# Mutating a minibinder against a nematode F-box associated protein

Our target was an F-box associated domain-containing protein from Caenorhabditis nigoni.

Target sequence: MKSEEIEIFLKMIKSASYTLAVNVDDKNYKFQRALGCKILNLHYRADWLEIDNILAREKNLFDISLYMLSDSQANGMLKQWINGNRSNVMFMKLYAEDTFSDAETFKDIVSKAWEPSEKDEGPEGSGETEKLACIRRKCDGQMAKVKIISNRLSFYFFG

Starting binder: GTTTKTTKSKVKDDDDDDTLYLEIEQTVDGDDTKLILRIYDENGNFLYEFTFKVKSPKPKLSISSSNDDDDGDNSVTLRLDDDQ

Co-folded model of the target and the binder:
């Protein structure tokens, strides 16, 4: 898809929910406008969408799914929430190209292990490593839950 | 052969509260798919046309209003590549 086409498409077609599975031919192209959406699901590598400030830019966004991310991009998404001014996001689903490294994903992030209750032990899985952590937003101290299983990071915040 | 399907939809523009009418035409000819999106204003005047030519076996362009009876949110799906 040409960058010109995606630019015009997103300017003309306003929606509360987008599911976009496109590759943009210009690798230097960055869509930097607010979509004004509540739900955003970007399949494939989202190199054409500027995500470095997306939680601040998309004021109504509460559910975002991004695919084919690096550890650094996942780290950046968490830092946006931590350092942001009360983003509306409640759910993030981040998918790696392969797997997320716990160490790189949480690099320079203060977190605490979420301690499951006794009944939460044991039955959850066999053979998969699970990372369960809590992070705090700096502006108000509110907590969010982050879970990493292999190639998927799930973020939950219920204000 | 050639297969053609046409779908009509409408969306509200949140900024202006205007209604757009959309016409989606899909033509499949062998391995080639052509998707045409035509956009009209609330008075039926033509505004713009997108033409997407893809070799994907399952391209998708779907635009829906959540409901006509309420002020519901629109939903857009655009898939042009052969990956899922």
């Amino acid at each position: 898809m040409k960058s010109e086409e995606i630019e015009i498409f997103l300017k003309m077609i306003k929606s509360a929910s987008y599911t976009l599975a496109v590759n943009v031919d210009d690798k230097n192209y960055k869509f930097q406008r607010a979509l004004g959406c509540k739900i955003l699901n970007l399949h494939y590598r989202a190199d054409w969408l500027e995500i470095d400030n997306i939680l601040a830019r998309e004021k109504n966004l509460f559910d975002i799914s991004l695919y084919m991310l690096s550890d650094s991009q996942a780290n950046g998404m968490l830092k946006q929430w931590i350092n942001g001014n009360r983003s509306n996001v409640m759910f993030m689903k981040l998918y790696a190209e392969d797997t997320f490294s716990d160490a790189e994903t949480f690099k320079d992030i203060v977190s605490k292990a979420w301690e499951p209750s006794e009944k939460d032990e044991g039955p959850e899985g066999s053979g998969e490593t699970e990372k369960l952590a809590c992070i705090r937003r700096k502006c108000d101290g509110q907590m969010a839950k982050v879970k990493i299983i292999s190639n998927r990071l799930s973020f939950y915040f219920f204000g | 052969g050639t297969t053609t399907k046409t779908t009509k939809s409408k969306v509200k523009d949140d900024d202006d509260d205007d209604t757009l009418y959309l016409e989606i035409e899909q033509t499949v000819d062998g391995d080639d798919t052509k998707l045409i999106l035509r956009i009209y204003d609330e008075n039926g005047n033509f505004l713009y046309e997108f033409t997407f030519k893809v070799k994907s076996p399952k391209p998708k362009l779907s635009i829906s209003s959540s409901n006509d009876d309420d002020d519901g949110d629109n939903s857009v799906t655009l898939r042009l590549d052969d990956d899922q």

All structures and binding effects here were computed rather than measured, so experiments might tell a different story.

## Near target Lys38 and Ile13

We began with Asp73→Glu, in a binder loop where the aspartate lay against target Ala16 and formed a salt bridge with target Lys38. This mutant was predicted to bind about as well as the starting design. Glutamate lost the alanine contact but kept the bridge, suggesting that either acid could reach the lysine. The starting design remained the current lead.

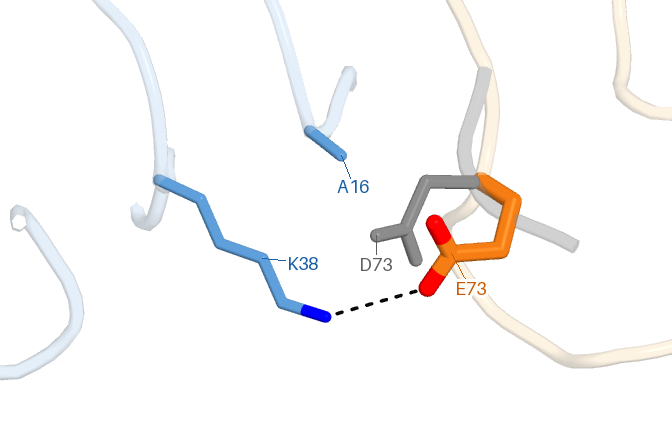
Asp73→Glu beside target Ala16 and Lys38, with the old side chain gray, the new one orange and target residues blue. Here and below, any dashes link polar atoms that lie close in one sampled model; the discussion ignores those that don't recur across predictions.

Next came Val11→Phe + Ser64→Thr + Asn67→Glu, at three binder positions without a steady target contact. The binder carrying them outperformed the current lead in predicted binding, and all three mutations were carried forward. Phe11 now reached target Ile13, as did binder Ile63, while Thr64 and Glu67 stayed out of contact. Binder Arg79 gained a hydrogen bond to target His43, and Asp81 a backbone bond to target Ala21, though Leu61 left target Phe9. Covering an oily isoleucine with a ring plausibly helped, but Phe11 was never tested alone.

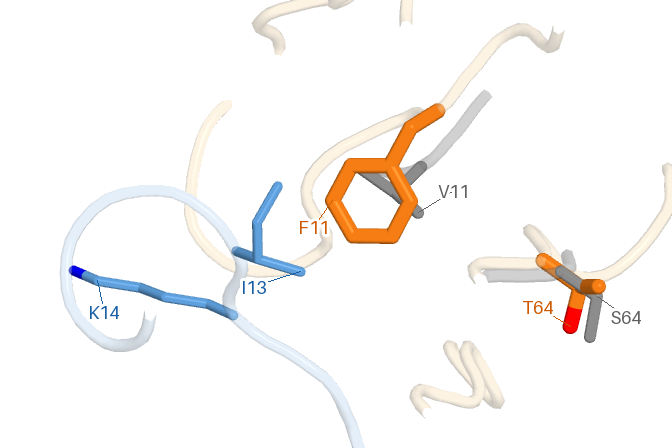
Val11→Phe + Ser64→Thr, with target Ile13 and Lys14.

## The helix face and the strand edge

In Leu37→Ile + Gly72→Leu + Arg79→Ile, the original leucine had rested on target Phe9, the glycine had grazed target Ala16, and the arginine had touched target Ala21 and His43. These mutations seemed to diminish predicted affinity. Ile37 hardly reached the phenylalanine, Leu72 found no steady partner, and Ile79 kept the Ala21 contact without the histidine hydrogen bond. Poorer packing by the differently branched Ile37 was one possible cause.

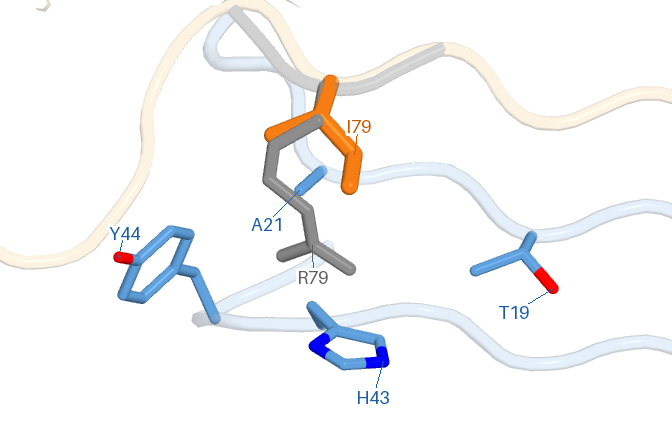
Arg79→Ile, with target Thr19, Ala21, His43 and Tyr44.

Leu37→Ala changed that same neighbor of target Phe9 by itself. Following this mutation, the target was expected to be bound worse than by the current lead. Alanine fell short of the ring; binder Ile39 and Leu47 also lost target Met12, and Phe50 lost target Glu5. New contacts elsewhere, with target Phe9 and Lys14, apparently could not replace the leucine's hydrophobic bulk.

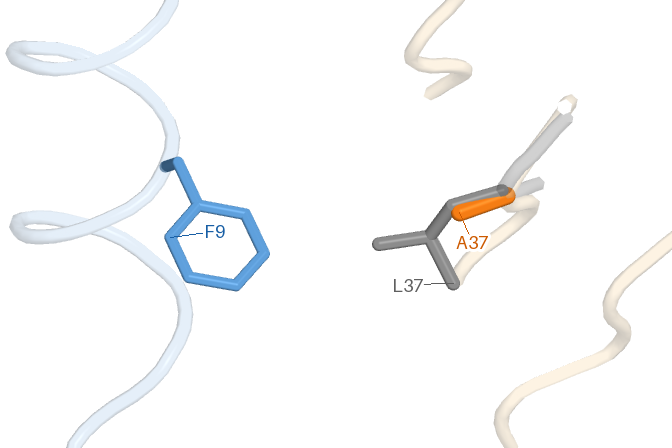
Leu37→Ala, with target Phe9.

Then came Leu47→Arg + Gly72→Ala + Leu78→Met + Leu80→Met. Leu47 had touched target Met12, and Gly72 had brushed target Ala16. Leu78 and Leu80 had both covered target Met1 and Val22 while pairing with the target's strand, and Leu78 also met target Phe9. This mutant was predicted to be a far worse binder than the current lead. It had no reliable bound position, so there were no new contacts to inspect. A charge beside methionine, or more flexible side chains along the strand, might have been responsible.

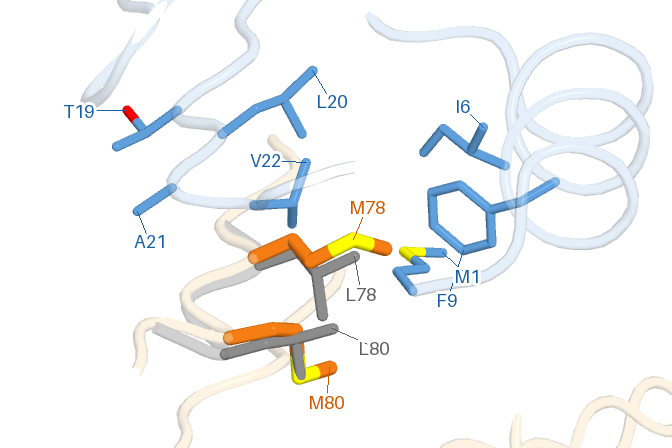
Leu78→Met + Leu80→Met, with target Met1, Ile6, Phe9, Thr19, Leu20, Ala21 and Val22.

Tyr48→Val + Asn74→Met + Asp83→Trp replaced a tyrosine lying on target Ile8 and Met12, an asparagine bonded through its backbone to target Ser15, Ala16 and Ser17, and an aspartate against target Tyr44. This binder underperformed the current lead in modelled binding. Met74 kept the backbone bonds and Trp83 still met the target tyrosine, but Val48 lost target Ile8, and Arg79 released target His43. Reduced coverage of the helix may have contributed.

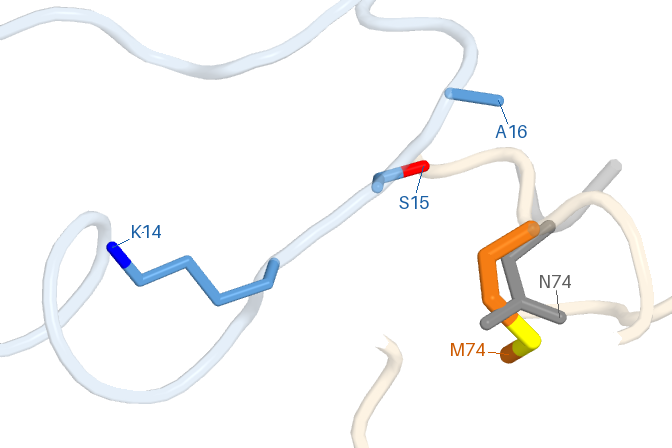
Asn74→Met, with target Lys14, Ser15 and Ala16.

The next mutant was Phe11→Trp + Asp71→Trp + Ser75→Phe + Leu78→Asn. Phe11 had covered target Ile13, the backbones of Asp71 and Ser75 had bonded to target Lys38 and Ser15 respectively, and Leu78 had sat among target Met1, Phe9 and Val22. The combination seemed to diminish computed affinity sharply, and no trustworthy complex emerged. Burying a polar amide in Leu78's oily surroundings could have been costly, though the large new rings were suspects too.

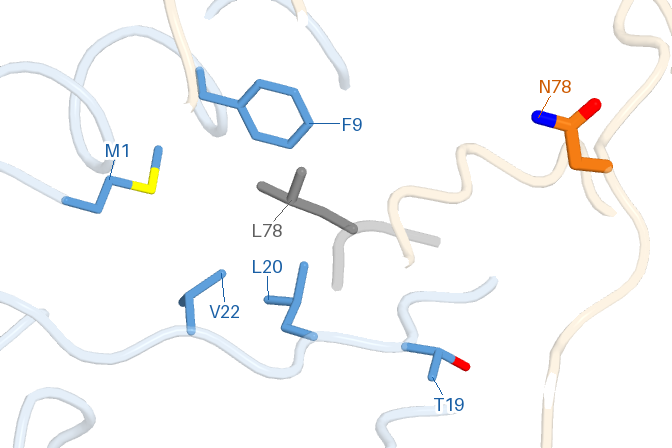
Leu78→Asn laid onto the earlier design's pose, with target Met1, Phe9, Thr19, Leu20 and Val22.

Before Phe50→His + Arg79→Val + Asp83→Met, the phenylalanine had spanned target Glu5, Ile8 and Phe9, the arginine had met target Ala21 and His43, and the aspartate had touched target Tyr44. Afterward, the target was expected to be bound far worse than by the current lead. The binder could not be placed with confidence. Histidine, more polar than phenylalanine, may have suited the helix face poorly, but its effect was not isolated.

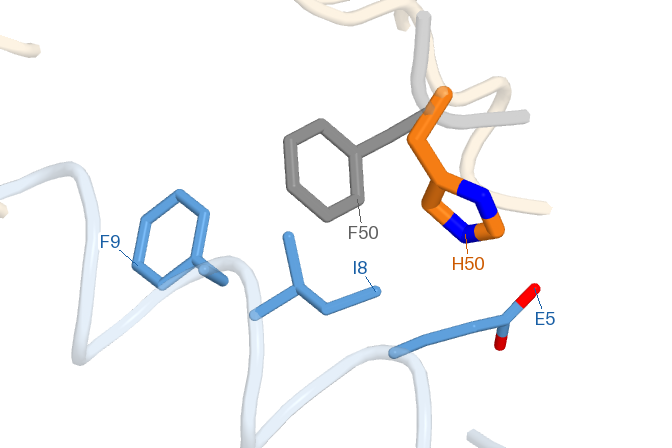
Phe50→His, with target Glu5, Ile8 and Phe9.

Ser75→Asn + Arg79→Pro + Asp83→Lys changed that same arginine and aspartate, along with the serine whose backbone bonded to target Ser15. This mutant was predicted to bind far worse than the current lead, and its placement was uncertain. Proline lacks an amide hydrogen and restricts the backbone, so it plausibly distorted the binder strand that paired with the target.

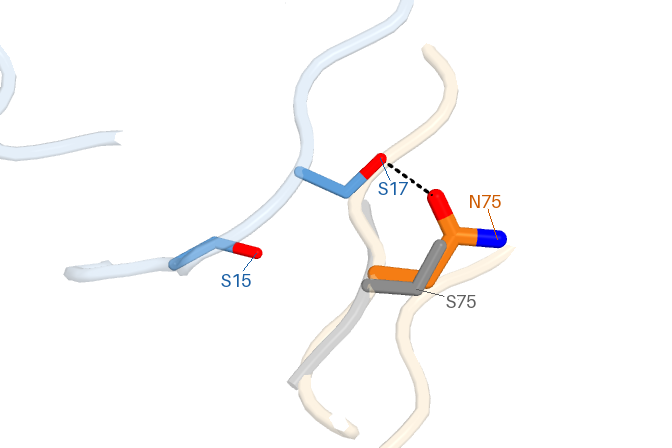
Ser75→Asn, with target Ser15 and Ser17.

Tyr48→Gln + Phe50→Leu + Gly72→Ile + Arg79→Leu replaced two rings that together covered target Glu5, Ile8, Phe9 and Met12, the glycine near target Ala16, and the arginine at target Ala21 and His43. This binder roughly matched the current lead in predicted binding and was not kept. Gln48 held target Ile8 and Met12, Leu50 held target Ile8 and Phe9, Leu79 kept only target Ala21, and Ile72 had no steady partner. Much of the packing thus survived, and new hydrogen bonds from Asn74 to target Ser15 and Ala16 may have offset the losses.

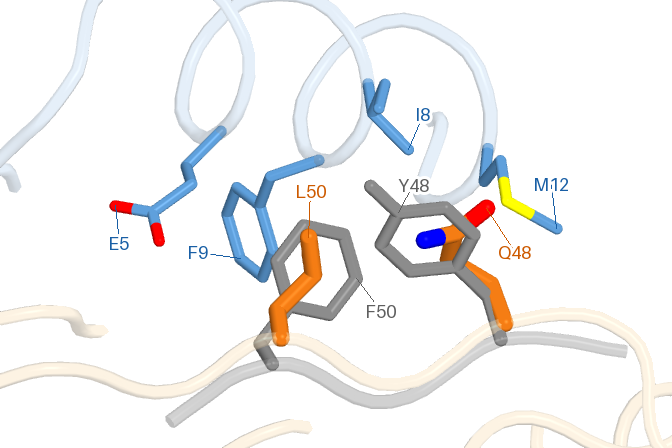
Phe50→Leu + Tyr48→Gln, with target Glu5, Ile8, Phe9 and Met12.

## The target's Ile13 loop and adjoining helix

In Phe11→Tyr + Ile63→Arg + Asp73→Thr, the first two original residues had touched target Ile13, and the third had bridged to target Lys38. These mutations seemed to diminish predicted affinity greatly, leaving no dependable bound structure. Putting a hydroxyl and a charge near isoleucine, while removing the lysine's acidic partner, offered several possible causes that we could not separate.

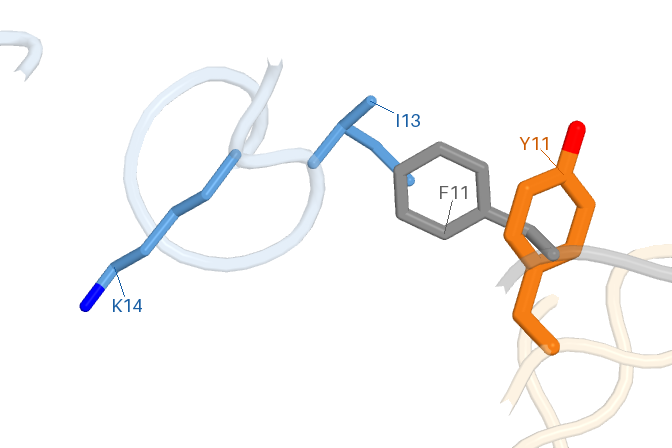
Phe11→Tyr laid onto the earlier design's pose, with target Ile13 and Lys14.

Asp13→Asn altered a residue on the binder's first strand that had only grazed target Lys14. Following this mutation, the target was expected to be bound better, and the mutant became the current lead. Asn13 lay against the lysine and hydrogen-bonded to the backbone of target Met12 and Lys14. Neighboring binder Asp14 gained a backbone bond to that lysine and packed against it and target Ser15. Unlike aspartate, asparagine's side chain can donate hydrogen bonds to carbonyls, which probably secured this loop. The gain came even though Ile63 left target Ile13 and Arg79 lost its bond to target His43.

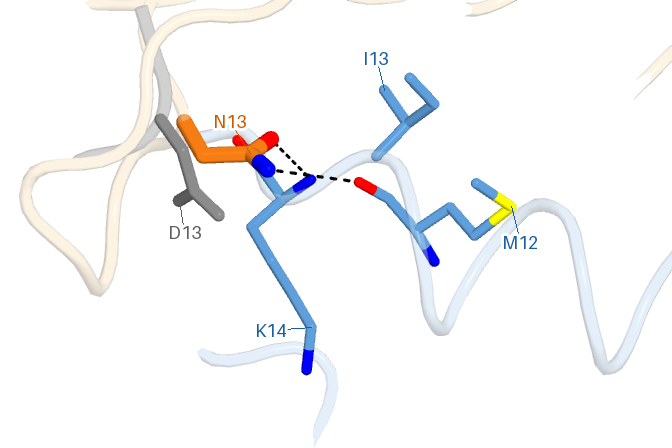
Asp13→Asn, with target Met12, Ile13 and Lys14.

Phe50→Leu was then tried alone, replacing the ring over target Glu5, Ile8 and Phe9. This mutant was predicted to be a worse binder than the current lead. Leucine touched the same residues, but Ile39 lost target Ile13 and Leu47 lost target Met12, while Leu22 gained target Ile13. The smaller side chain may have shifted the surrounding packing, a cost perhaps masked earlier by its companion mutations.

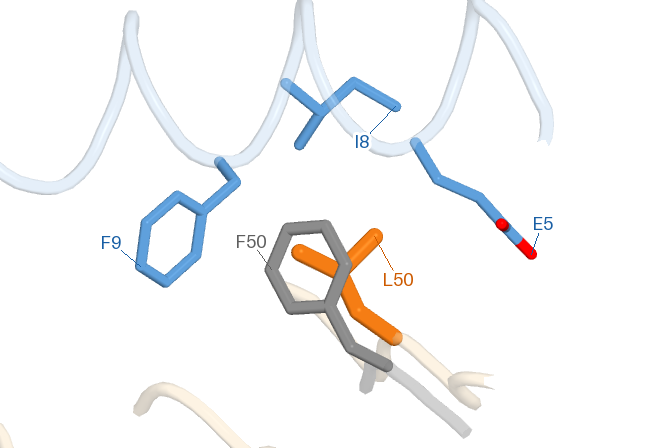
Phe50→Leu, with target Glu5, Ile8 and Phe9.

Next was Asp14→Val + Thr51→Ile + Arg79→Leu + Asp83→His. Asp14 had contacted target Lys14 and Ser15, Thr51 had skimmed target Glu5, Arg79 had rested on target Ala21, and Asp83 by now had no steady partner. This binder outperformed the current lead in computed binding and replaced it, with all four mutations kept. Val14 retained the backbone bond to the lysine and extended its packing to target Ala16. Ile51 and Leu79 made their predecessors' contacts, and His83 just brushed target Tyr44.

Elsewhere, Phe11 gained target Lys14 and Ser15, and Leu22 gained target Ile13, while Asn74 lost a bond to target Lys14 and Thr77 left target Thr19. A snugger fit around the target loop was a reasonable explanation, although no single mutation could take the credit.

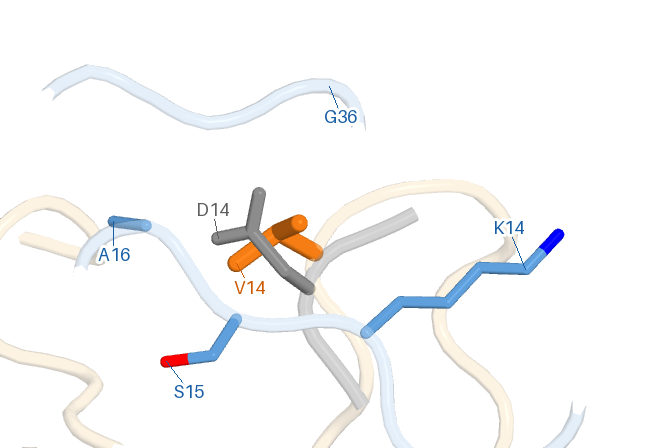
Asp14→Val, with target Lys14, Ser15, Ala16 and Gly36.

## Around target Phe9 and Val22

On this new background, Phe50→Leu again replaced the ring covering target Glu5, Ile8 and Phe9. It seemed to diminish predicted affinity drastically, with no credible bound arrangement. Contacts could not explain why the penalty grew, but the preference for phenylalanine appeared to depend on the rest of the binder.

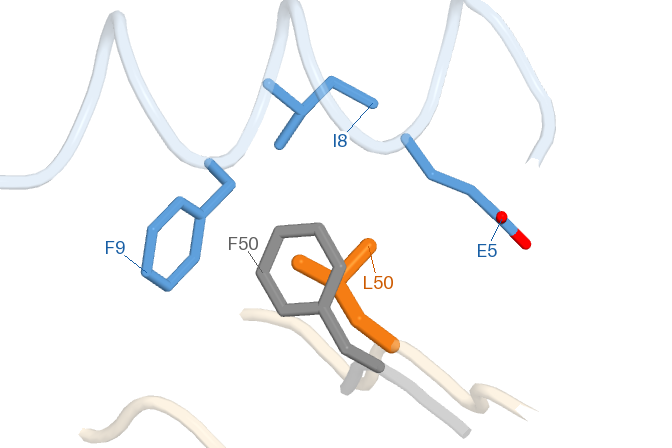
Phe50→Leu, with target Glu5, Ile8 and Phe9.

Leu22→Ile + Ile51→Leu + Leu78→Ile + Leu80→Asn followed. Leu22 had touched target Ile13, Ile51 had grazed target Glu5, Leu78 had met target Met1, Phe9 and Val22, and Leu80 had covered that valine while bonding to target Ala21's backbone. After these mutations, the target was expected to be bound far worse than by the current lead. Ile22 scarcely reached its partner, Leu51 had none, and Ile78 traded target Met1 for Leu20. Asn80 lost the backbone bond and kept only glancing contacts, suggesting that the end of the paired strand had loosened.

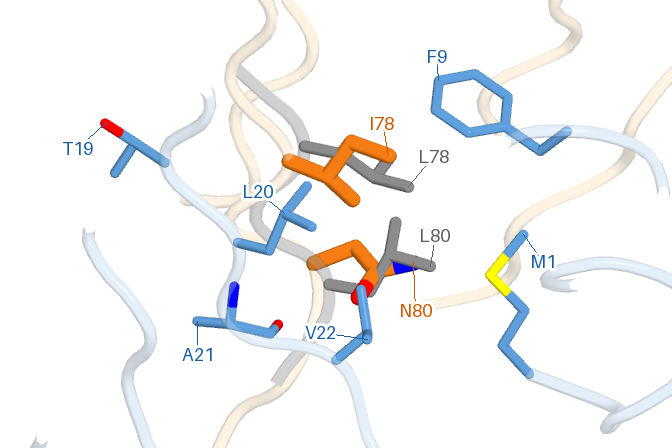
Leu78→Ile + Leu80→Asn, with target Met1, Phe9, Thr19, Leu20, Ala21 and Val22.

Leu47→Phe + Ser75→Thr + Leu78→Ile + Leu79→Tyr changed the leucine among target Met1, Phe9 and Val22 again, along with the partners of target Met12, Ser15 and Ala21. This mutant was predicted to be a far worse binder than the current lead and could not be reliably positioned. Larger rings or extra branching near the backbone might have spoiled the fit.

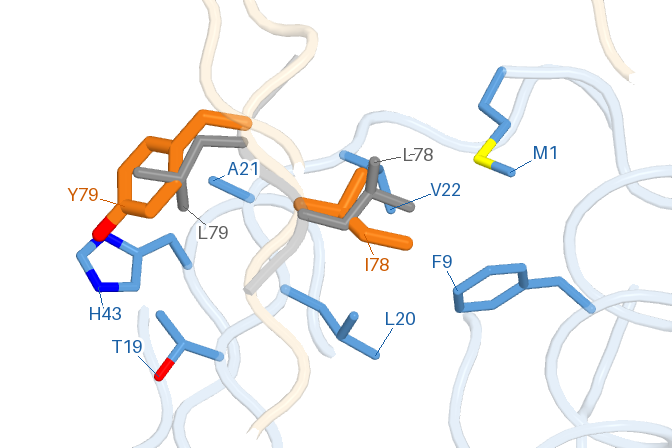
Leu78→Ile + Leu79→Tyr, with target Met1, Phe9, Thr19, Leu20, Ala21, Val22 and His43.

In Leu47→Ala + Phe50→Asn + Phe52→Trp + Val76→Leu, Leu47 had touched target Met12, Phe50 had spanned the helix, Phe52 had met target Met1, and Val76 had lain against target Phe9, Ser15 and Tyr18. This binder underperformed the current lead in modelled binding. Trp52 added target Phe9, and Leu76 reached target Ile13 with its strand pairing intact. However, Ala47 only skimmed target Met12 and Asn50 only grazed target Glu5, so lost helix coverage probably outweighed those additions.

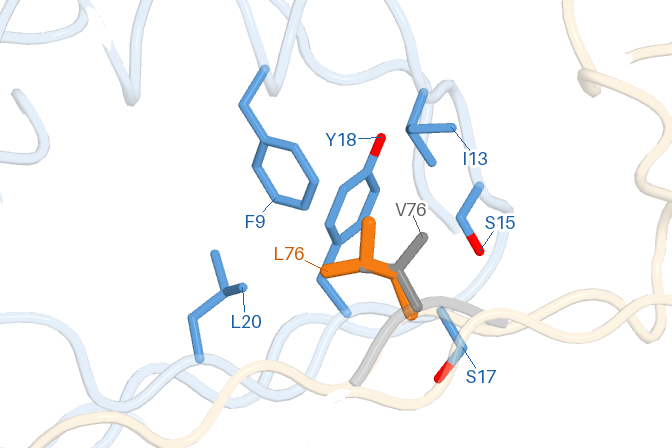
Val76→Leu, with target Phe9, Ile13, Ser15, Ser17, Tyr18 and Leu20.

## The interface as a whole

The best design carried Val11→Phe + Asp13→Asn + Asp14→Val + Thr51→Ile + Ser64→Thr + Asn67→Glu + Arg79→Leu + Asp83→His. It was predicted to bind far better than the start, with a confidently modelled interface.

Final binder: GTTTKTTKSKFKNVDDDDTLYLEIEQTVDGDDTKLILRIYDENGNFLYEFIFKVKSPKPKLSITSSEDDDDGDNSVTLLLDDHQ

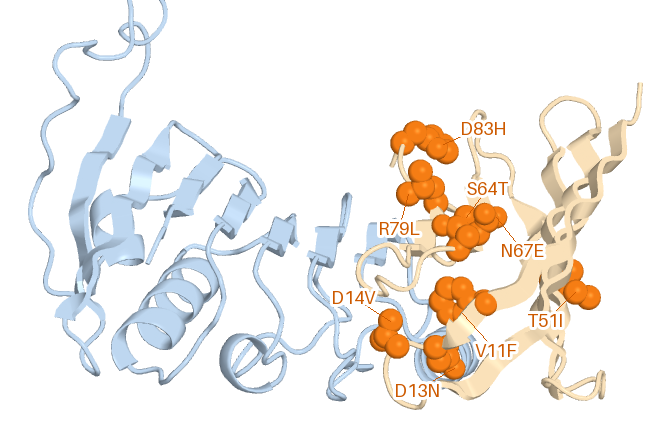
The final complex, with the target pale blue, the binder pale orange and side chains that differ from the start as orange spheres.

So what did this target want? The predictions favored a binder strand whose backbone, at Asn74, Val76, Leu78, Leu80 and Asp81, paired with target Ser17, Thr19 and Ala21. Beside it, they favored hydrophobic cover for target Met1, Ile8, Phe9 and Met12, supplied by binder Leu37, Ile39, Leu47, Tyr48, Phe50, Phe52, Ile63, Val76 and Leu78. Single mutations supported leucine at 37 and phenylalanine at 50 most directly.

Around the target's Ile13 loop, they favored a hydrogen-bond donor at binder position 13. Phe11 and Val14 added nonpolar packing there, although each arrived with other mutations. Binder position 73 accepted either acid, and position 79 did not need arginine.

The predictions argued against shrinking binder Leu37 or Phe50. Less certainly, because the evidence came from combined mutations, they disfavored proline in the pairing strand, replacements for Leu78, and polar or charged side chains at binder positions 47, 50, 63 and 80.